# Antibody mutations against a DUF4242 domain

Target, a DUF4242 domain-containing protein from Candidatus Curtissbacteria (its residues carry no prefix): MPFFIGVHKFPQALSDEEIEGKWAKYKQSCATLGIKPVKLHYNGAKASAFCETEASSEEEVTKAHEAAGLTVDEVIETKAAAKI

Starting Fv and first baseline (heavy chain H:, light chain L:, each numbered sequentially): VH: QVQLVQSGAEVKKPGSSVKVSCKASGGTSNLPGFSWVRQAPGQGLEWMGGIYHYRGRANYAQKFQGRVTITADESTSTAYMELSSLRSEDTAVYYCARIHSGFVLTGFSVWGKGTTVTVSS VL: QSVLTQPPSVSAAPGQKVTISCSGSSSNVGFHDVSWYQQLPGTAPKLLIYDDSFRPSGIPDRFSGSKSGTSATLGITGLQTGDEADYYCGTVDVSGGIQLVFGGGTKLTVL

Predicted complex (target, then binder):
């Protein structure tokens, strides 16, 4: 399955509690839609978060955000290069 | 310090259309999503629709489906709402608003001052 | 015909406390975050509470939000005459696509 990065840019700094609470809701929505939430990378002080999801399409990732009552600024299909 | 600057008041005849603009300026202008909310005289707030994802589709309140078109021009940080087939009951103040955070579809922390649209013969 | 029910009005004296309820369903208030707005006469709404209970910067802590089940509550303590306004709850319902909903509003009178 392809991997997608959801890009989140906030209008202001957010606390870890705010961000982590929304990630928990997103994980629930992904489970309901049958897609895999892999990881969240975030820096609330820099008003940024990047979520990783394994899914069949960009639309599935967008719908998982919607079902959780969340937004996402951009969803990008990605490939990963591993360091050996 | 972000501001939402809306286009000026309009007087329209029944059956015509109106297009209201909302430009984000100051601070960081790349706030997520625009929503349109209207308020008729003496009435409550009514969500009309919005765009919540980068290059995403517009979402419309059921009541306005087929009469409202919401678009955004990301190069100018400007959102637009066009309401067609105007009736007298469309007389209202039309607000644009931006969401507070990149994780929620609601929680509108920045509001325009509103655009008064008067529909009269 | 708001899906979110608020009392039409509440009143109390300066210095007192009021609560404003917002009753919804499991598909909105029961699952999705609730926000609260103050609208002073002739002005745009102002966000008071987001994410059920959080205050944006600049909102005093005498404004509070809470949620239990499918009902959300805005609390205002130490009432001031400047608090006289309309108050709206808002949330999301995504059962048939994205729908954002507001309560019908509550007029607060400070006597």

All structures and binding effects here are computed, and none has been tested experimentally.

## Mutant 1

Is the version with H:P32D, H:Y54R and H:F103V predicted to bind better than the baseline? No, it is poorer. In the baseline, H:P32 grazes D73, H:Y54 lies against E74, and H:F103 in CDR-H3 nestles among H8, F10, I19 and K22. The mutant cannot be placed reliably, so its contacts are unknown.

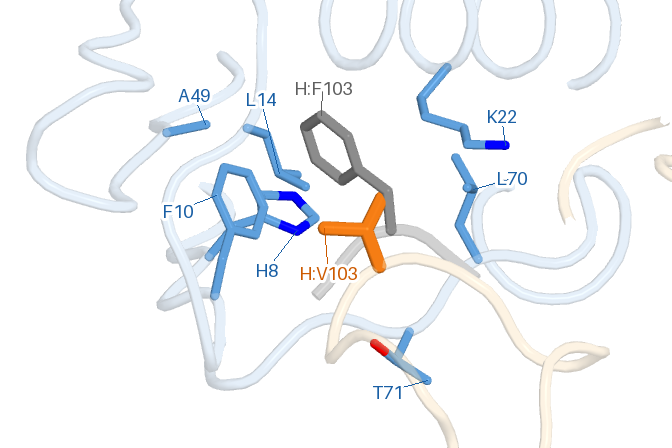
H:F103V near H8, F10 and K22, with the old side chain gray, the new one orange and target residues blue. The close-ups each come from a single predicted structure, whose polar contacts are dashed; the text goes by what most predictions agree on, which may be fewer bonds.

## Mutant 2

Is predicted binding lost with H:S101P, L:F54K and L:V94T? No, it is gained, and this becomes the baseline. In CDR-L2, L:K54 forms a salt bridge with helix residue E18, where phenylalanine only packed. H:P101 and L:T94 make only faint contact. Elsewhere, the light chain gains packing on Q28, A67 and A68, while H:R57 loses its salt bridge to E66. Charge pairing may help, but no mutation is isolated.

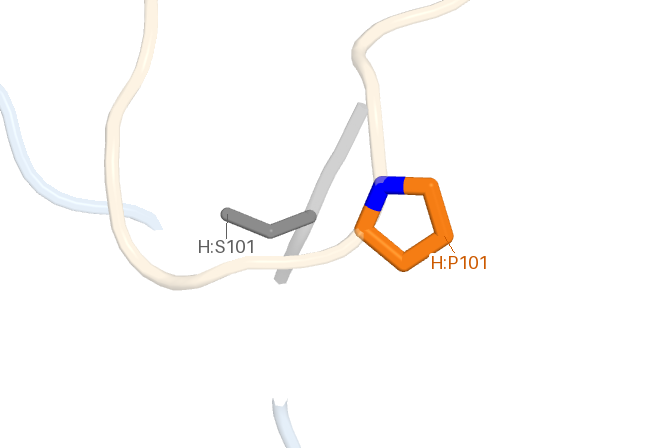
H:S101P, with the old binder overlaid on the new pose.

## Mutant 3

Do H:N59E, H:P101F and H:L105I favour or disfavour binding in the model? They disfavour it. H:E59 replaces a neutral amide with a negative charge beside E66, a plausible source of repulsion. H:F101 merely brushes P11 and Q12. H:I105 keeps the backbone hydrogen bond to G69 and adds packing on L70 and T71, to no net benefit.

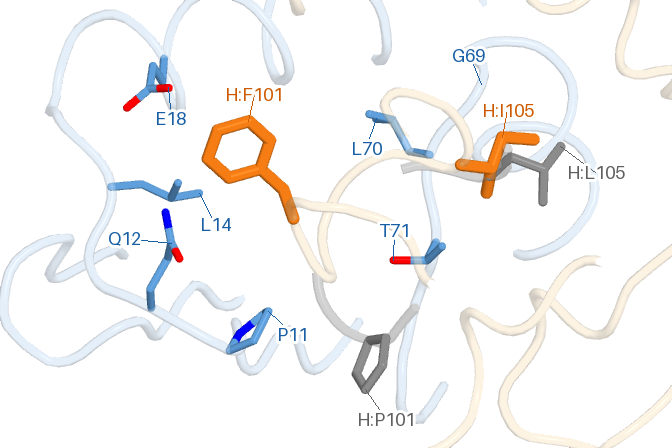
H:L105I and H:P101F near P11, Q12, G69, L70 and T71.

## Mutant 4

Does the version with H:F103M, H:V104S and L:I98V beat the baseline? Yes, it is predicted to bind far better and becomes the baseline. H:F103 had packed on H8, F10, L14, K22 and A49. Flexible H:M103 instead rests on P11, retaining a backbone hydrogen bond to T71. H:S104 is peripheral, like the valine before it, and L:V98 preserves packing on E66 and A67. H:Y52 now meets E66 and H:L105 meets L70, but the contacts do not readily explain so large a gain.

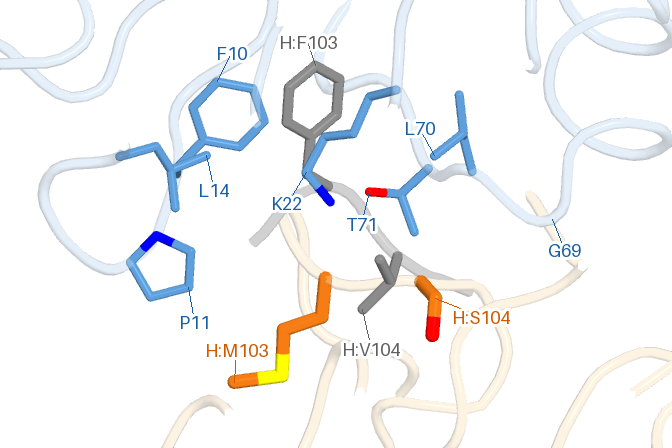
H:F103M and H:V104S near F10, P11, K22 and T71.

## Mutant 5

Does L:L100I cost any predicted binding? No, binding improves, and the mutation joins the baseline. Neither side chain at this CDR-L3 position steadily touches the target. Elsewhere, H:H100 gains packing on P11 and the L:R55 backbone hydrogen-bonds to Q12, suggesting that isoleucine acts indirectly by adjusting the binding loops.

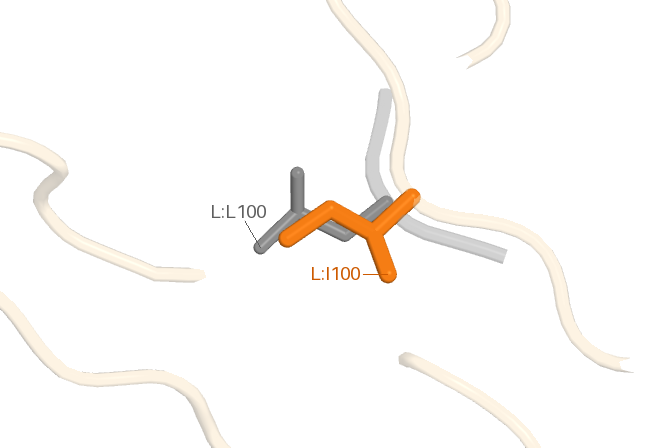
L:L100I, with no target residue near enough to draw.

## Mutant 6

Is H:L105Y expected to help or hinder binding? It hinders it severely. Tyrosine keeps leucine's contacts with E66 and G69, including the backbone bond, but trades L70 for T71. Light-chain contacts with P11, Q12 and A67 disappear, so the larger ring may disturb how the whole antibody sits.

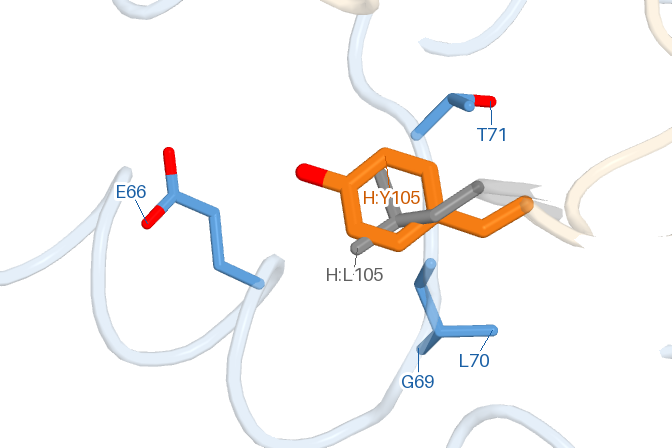
H:L105Y near E66, G69, L70 and T71.

## Mutant 7

Do H:H53K, H:S104T and L:K54Y make a better predicted binder? No, a far poorer one. In CDR-H2, H:H53 packs on T62, E66 and V72 and hydrogen-bonds to E66 and the V72 backbone; lysine holds none of these contacts. L:Y54 exchanges the E18 salt bridge for packing on L14 and E18, while H:T104 stays peripheral. Losing the histidine's network is a plausible contributor.

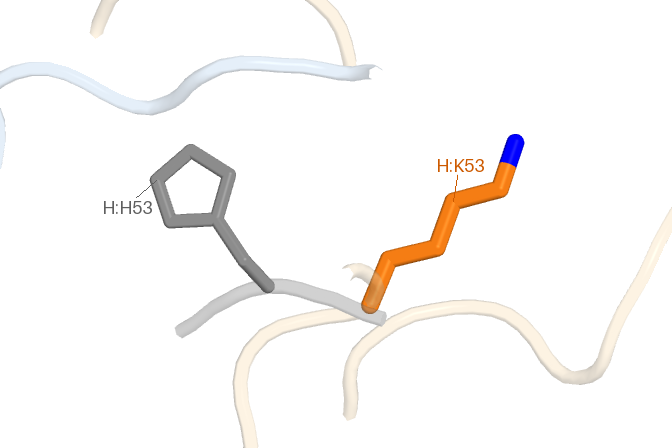
H:H53K, with the old binder overlaid on the new pose.

## Mutant 8

Does modelled binding decline with L:T94L? Yes, steeply. Threonine in CDR-L3 packs on helix residue A67, which leucine only skims. The H:H53 contact with T62 and the L:R55 bond to Q12 also vanish. A compact side chain appears to fit this spot better.

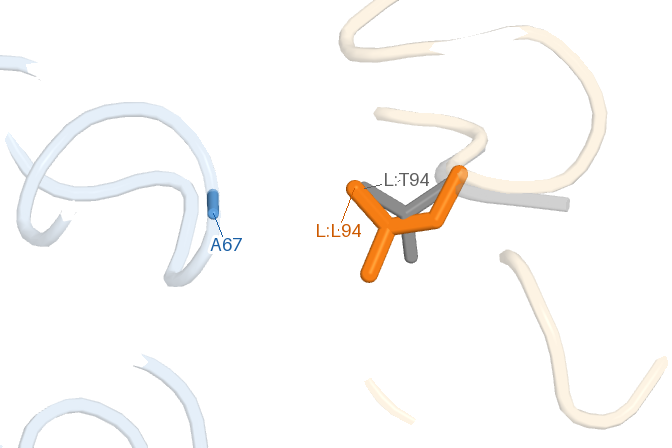
L:T94L beside A67.

## Mutant 9

Do H:S104D, L:K54G and L:V92G favour or disfavour predicted binding? They strongly disfavour it. Glycine cannot form the salt bridge of L:K54 with E18, and the other two positions only skim the loop around G69 in the baseline. No reliable pose emerges, leaving the cause open.

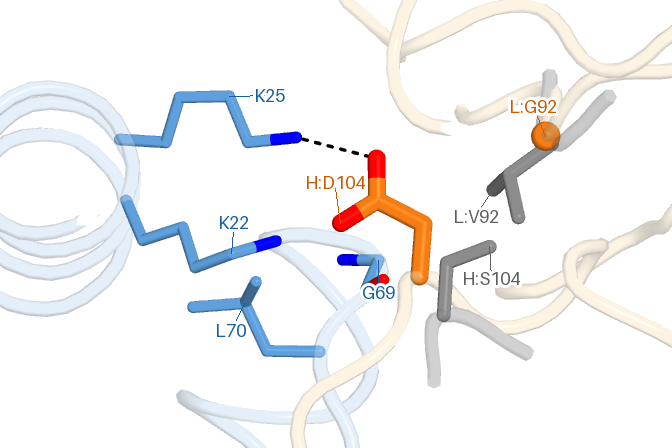
H:S104D and L:V92G near K22, K25, G69 and L70.

## Mutant 10

Is the L:R55N version a better binder than the baseline? No, they are predicted to be on par, and the baseline stays. This CDR-L2 residue bonds to Q12 through its backbone, which asparagine does too, so the side chain probably matters little.

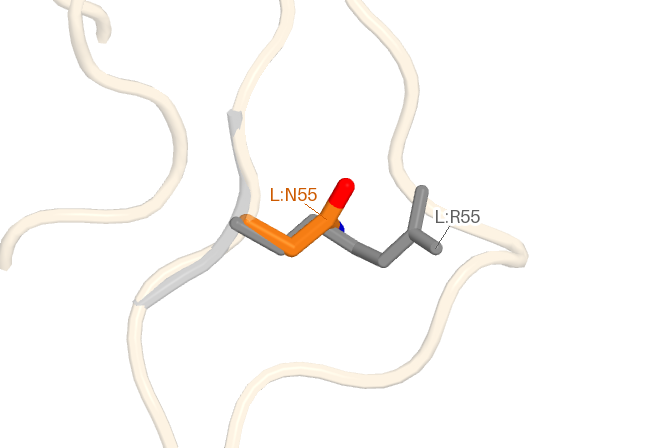
L:R55N, with no target residue near enough to draw.

## Mutant 11

Is predicted binding lost with H:H100S, H:P101Y and H:S104E? Yes, it falls sharply. H:S100 still packs on P11, H:Y101 reaches Q12, and H:E104 gains a salt bridge with K22. However, the pose shifts, separating H:M103 from P11, H:Y52 from E66 and L:D33 from K25. The new contacts seem to come at the expense of established ones.

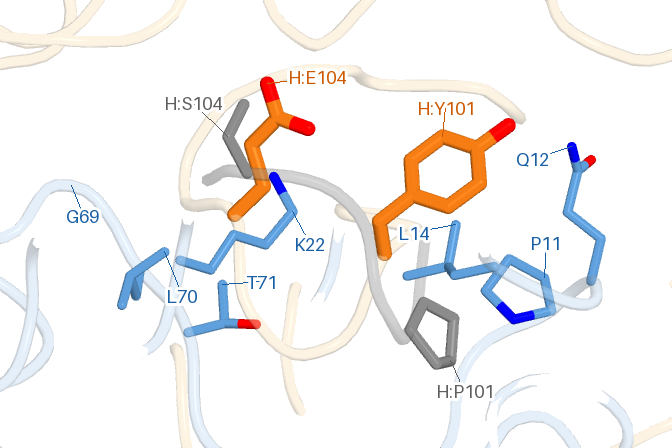
H:P101Y and H:S104E near P11, Q12 and K22, with the old binder overlaid on the new pose.

## Mutant 12

Do H:I99R, L:D51L and L:K54F help or hinder binding in the model? They hinder it greatly. H:R99 turns a faint contact with T71 into packing, but the two hydrophobic replacements remove the salt bridges to K22 and E18. The bridge from L:D33 to K25 goes too. Leaving this charged helix short of polar partners is probably costly.

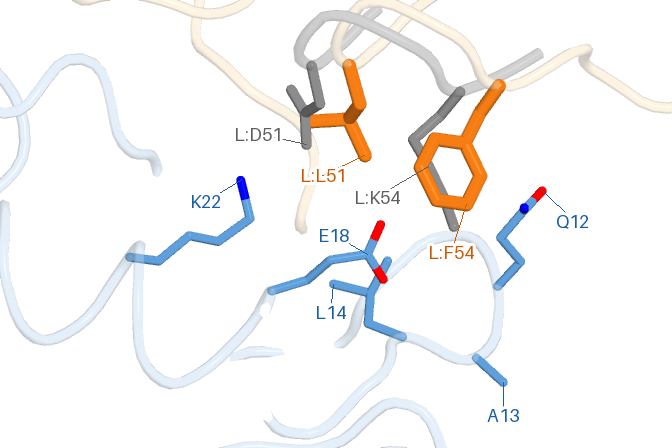
L:K54F and L:D51L near Q12, L14, E18 and K22.

## Mutant 13

Does the version with H:P101A, L:D51N and L:K54L outperform the baseline? No, predicted binding is about equal, and the baseline stays. Both CDR-L2 salt bridges go again, but L:N51 hydrogen-bonds to E18 and K22, and L:L54 packs on E18. H:A101 only brushes P11, and nearby CDR-H3 contacts rearrange. Comparison with mutant 12 suggests that a neutral polar partner can serve this helix, although other mutations differ too.

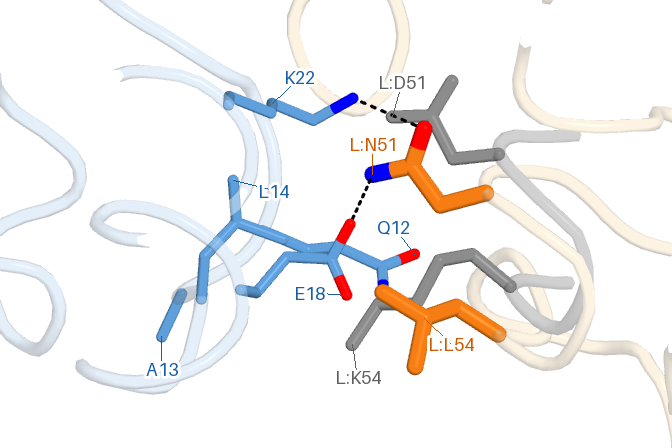
L:K54L and L:D51N near Q12, L14, E18 and K22.

## Mutant 14

Do H:H100T, H:P101A and L:V92T reduce predicted binding? Yes, by a wide margin. H:T100 loses most of histidine's packing on P11, and H:A101 stays marginal. L:T92 gains packing on G69, while L:V98 leaves A67. Since H:P101A is tolerated in mutant 13, suspicion falls on the other two mutations or the combination.

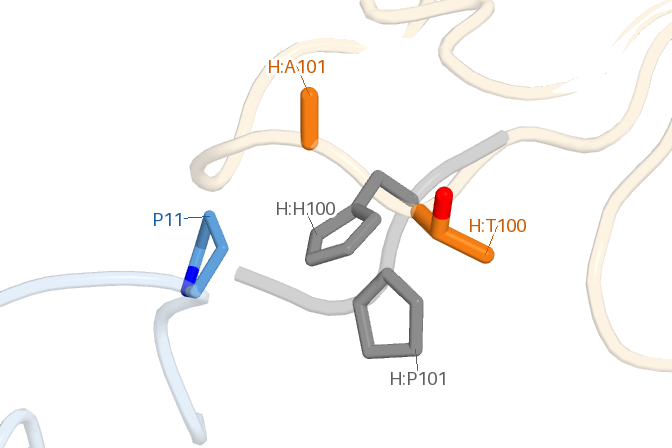
H:P101A and H:H100T near P11, with the old binder overlaid on the new pose.

## Mutant 15

Does H:G102L favour or disfavour modelled binding? It heavily disfavours it. The glycine backbone in CDR-H3 hydrogen-bonds to T71. Leucine gives up that bond and packs on P11 and L14, while H:M103 and L:Y50 lose P11. The added side chain seems to crowd out its neighbours.

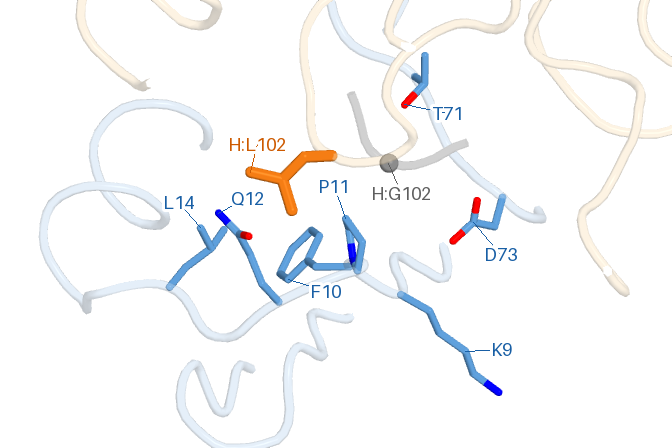
H:G102L near P11, L14 and T71.

## Mutant 16

Is the H:H53L version predicted to be the better binder? No, it is poorer. Leucine retains packing on T62, E66 and V72 and adds T71, but cannot make histidine's hydrogen bonds to E66 and the V72 backbone. Filling the space is apparently not enough.

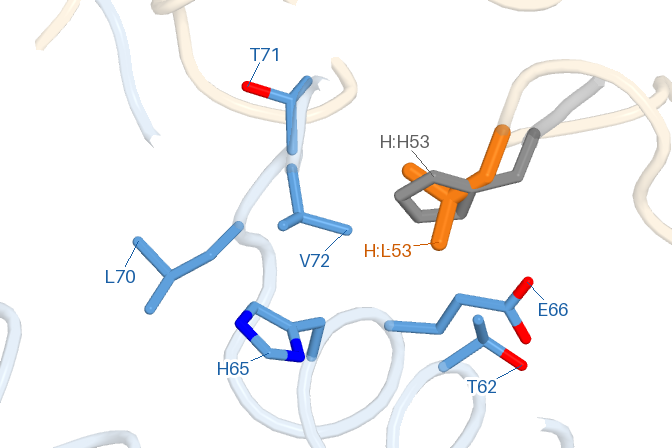
H:H53L near T62, E66, T71 and V72.

## Mutant 17

Is predicted binding lost with H:H53I, H:M103W and L:V98K? Yes, it drops greatly. H:W103 leaves P11 to pack among H8, F10, I19, K22, L40, A49 and L70, with hydrogen bonds to H8 and T71. Meanwhile, H:I53 loses histidine's bonds and most of its packing, L:K98 keeps E66 but not A67, and H:H100 and L:Y50 leave P11. Whatever tryptophan contributes, it does not rescue the combination.

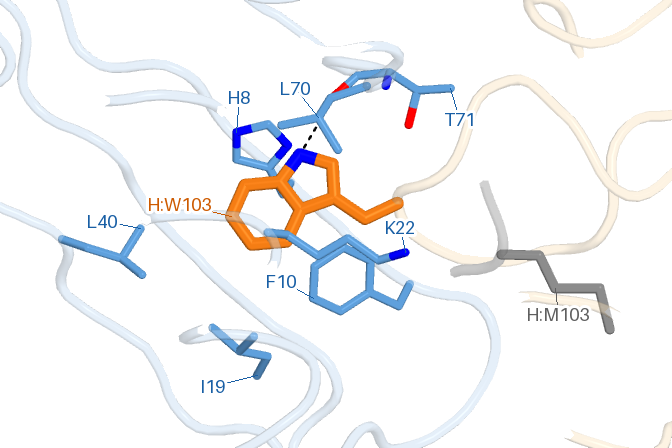
H:M103W near H8, F10, I19 and K22, with the old binder overlaid on the new pose.

## The best design and what this target wants

Mutant 5 is the best overall, with a confidently modelled interface and far better predicted binding than the start. It carries H:S101P, H:F103M, H:V104S, L:F54K, L:V94T, L:I98V and L:L100I.

Final sequence: VH: QVQLVQSGAEVKKPGSSVKVSCKASGGTSNLPGFSWVRQAPGQGLEWMGGIYHYRGRANYAQKFQGRVTITADESTSTAYMELSSLRSEDTAVYYCARIHPGMSLTGFSVWGKGTTVTVSS VL: QSVLTQPPSVSAAPGQKVTISCSGSSSNVGFHDVSWYQQLPGTAPKLLIYDDSKRPSGIPDRFSGSKSGTSATLGITGLQTGDEADYYCGTVDTSGGVQIVFGGGTKLTVL

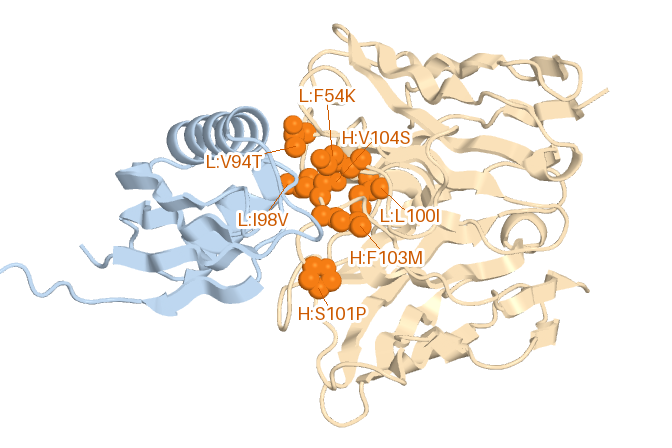
The final complex, with the target pale blue, the binder pale orange and the mutated side chains as orange spheres.

Around E66 and the G69–V72 loop, the predictions favour a close fit with hydrogen bonds: histidine at H:53, glycine at H:102, leucine rather than tyrosine at H:105, and compact threonine at L:94 against A67. H:Y52 and L:V98 add packing on this helix. Isoleucine is preferred at L:100, despite making no steady contact.

The P11–Q12 loop is held by H:H100, H:M103, L:Y50 and the L:55 backbone. The best design pairs methionine at H:103 with serine at H:104, though their separate contributions are unknown.

On the charged helix, the predictions favour polar partners: L:D33 for K22 and K25, L:D51 for K22, and L:K54 for E18. Asparagine at L:51 with leucine at L:54 also appears workable.

The predictions argue against added bulk at H:102, H:105 or L:94, against losing the hydrogen bonds of H:H53 and, less certainly, against an acid beside E66 or hydrophobic residues at both L:51 and L:54. Extra contacts at one position are no guarantee of better predicted binding, especially when others are displaced.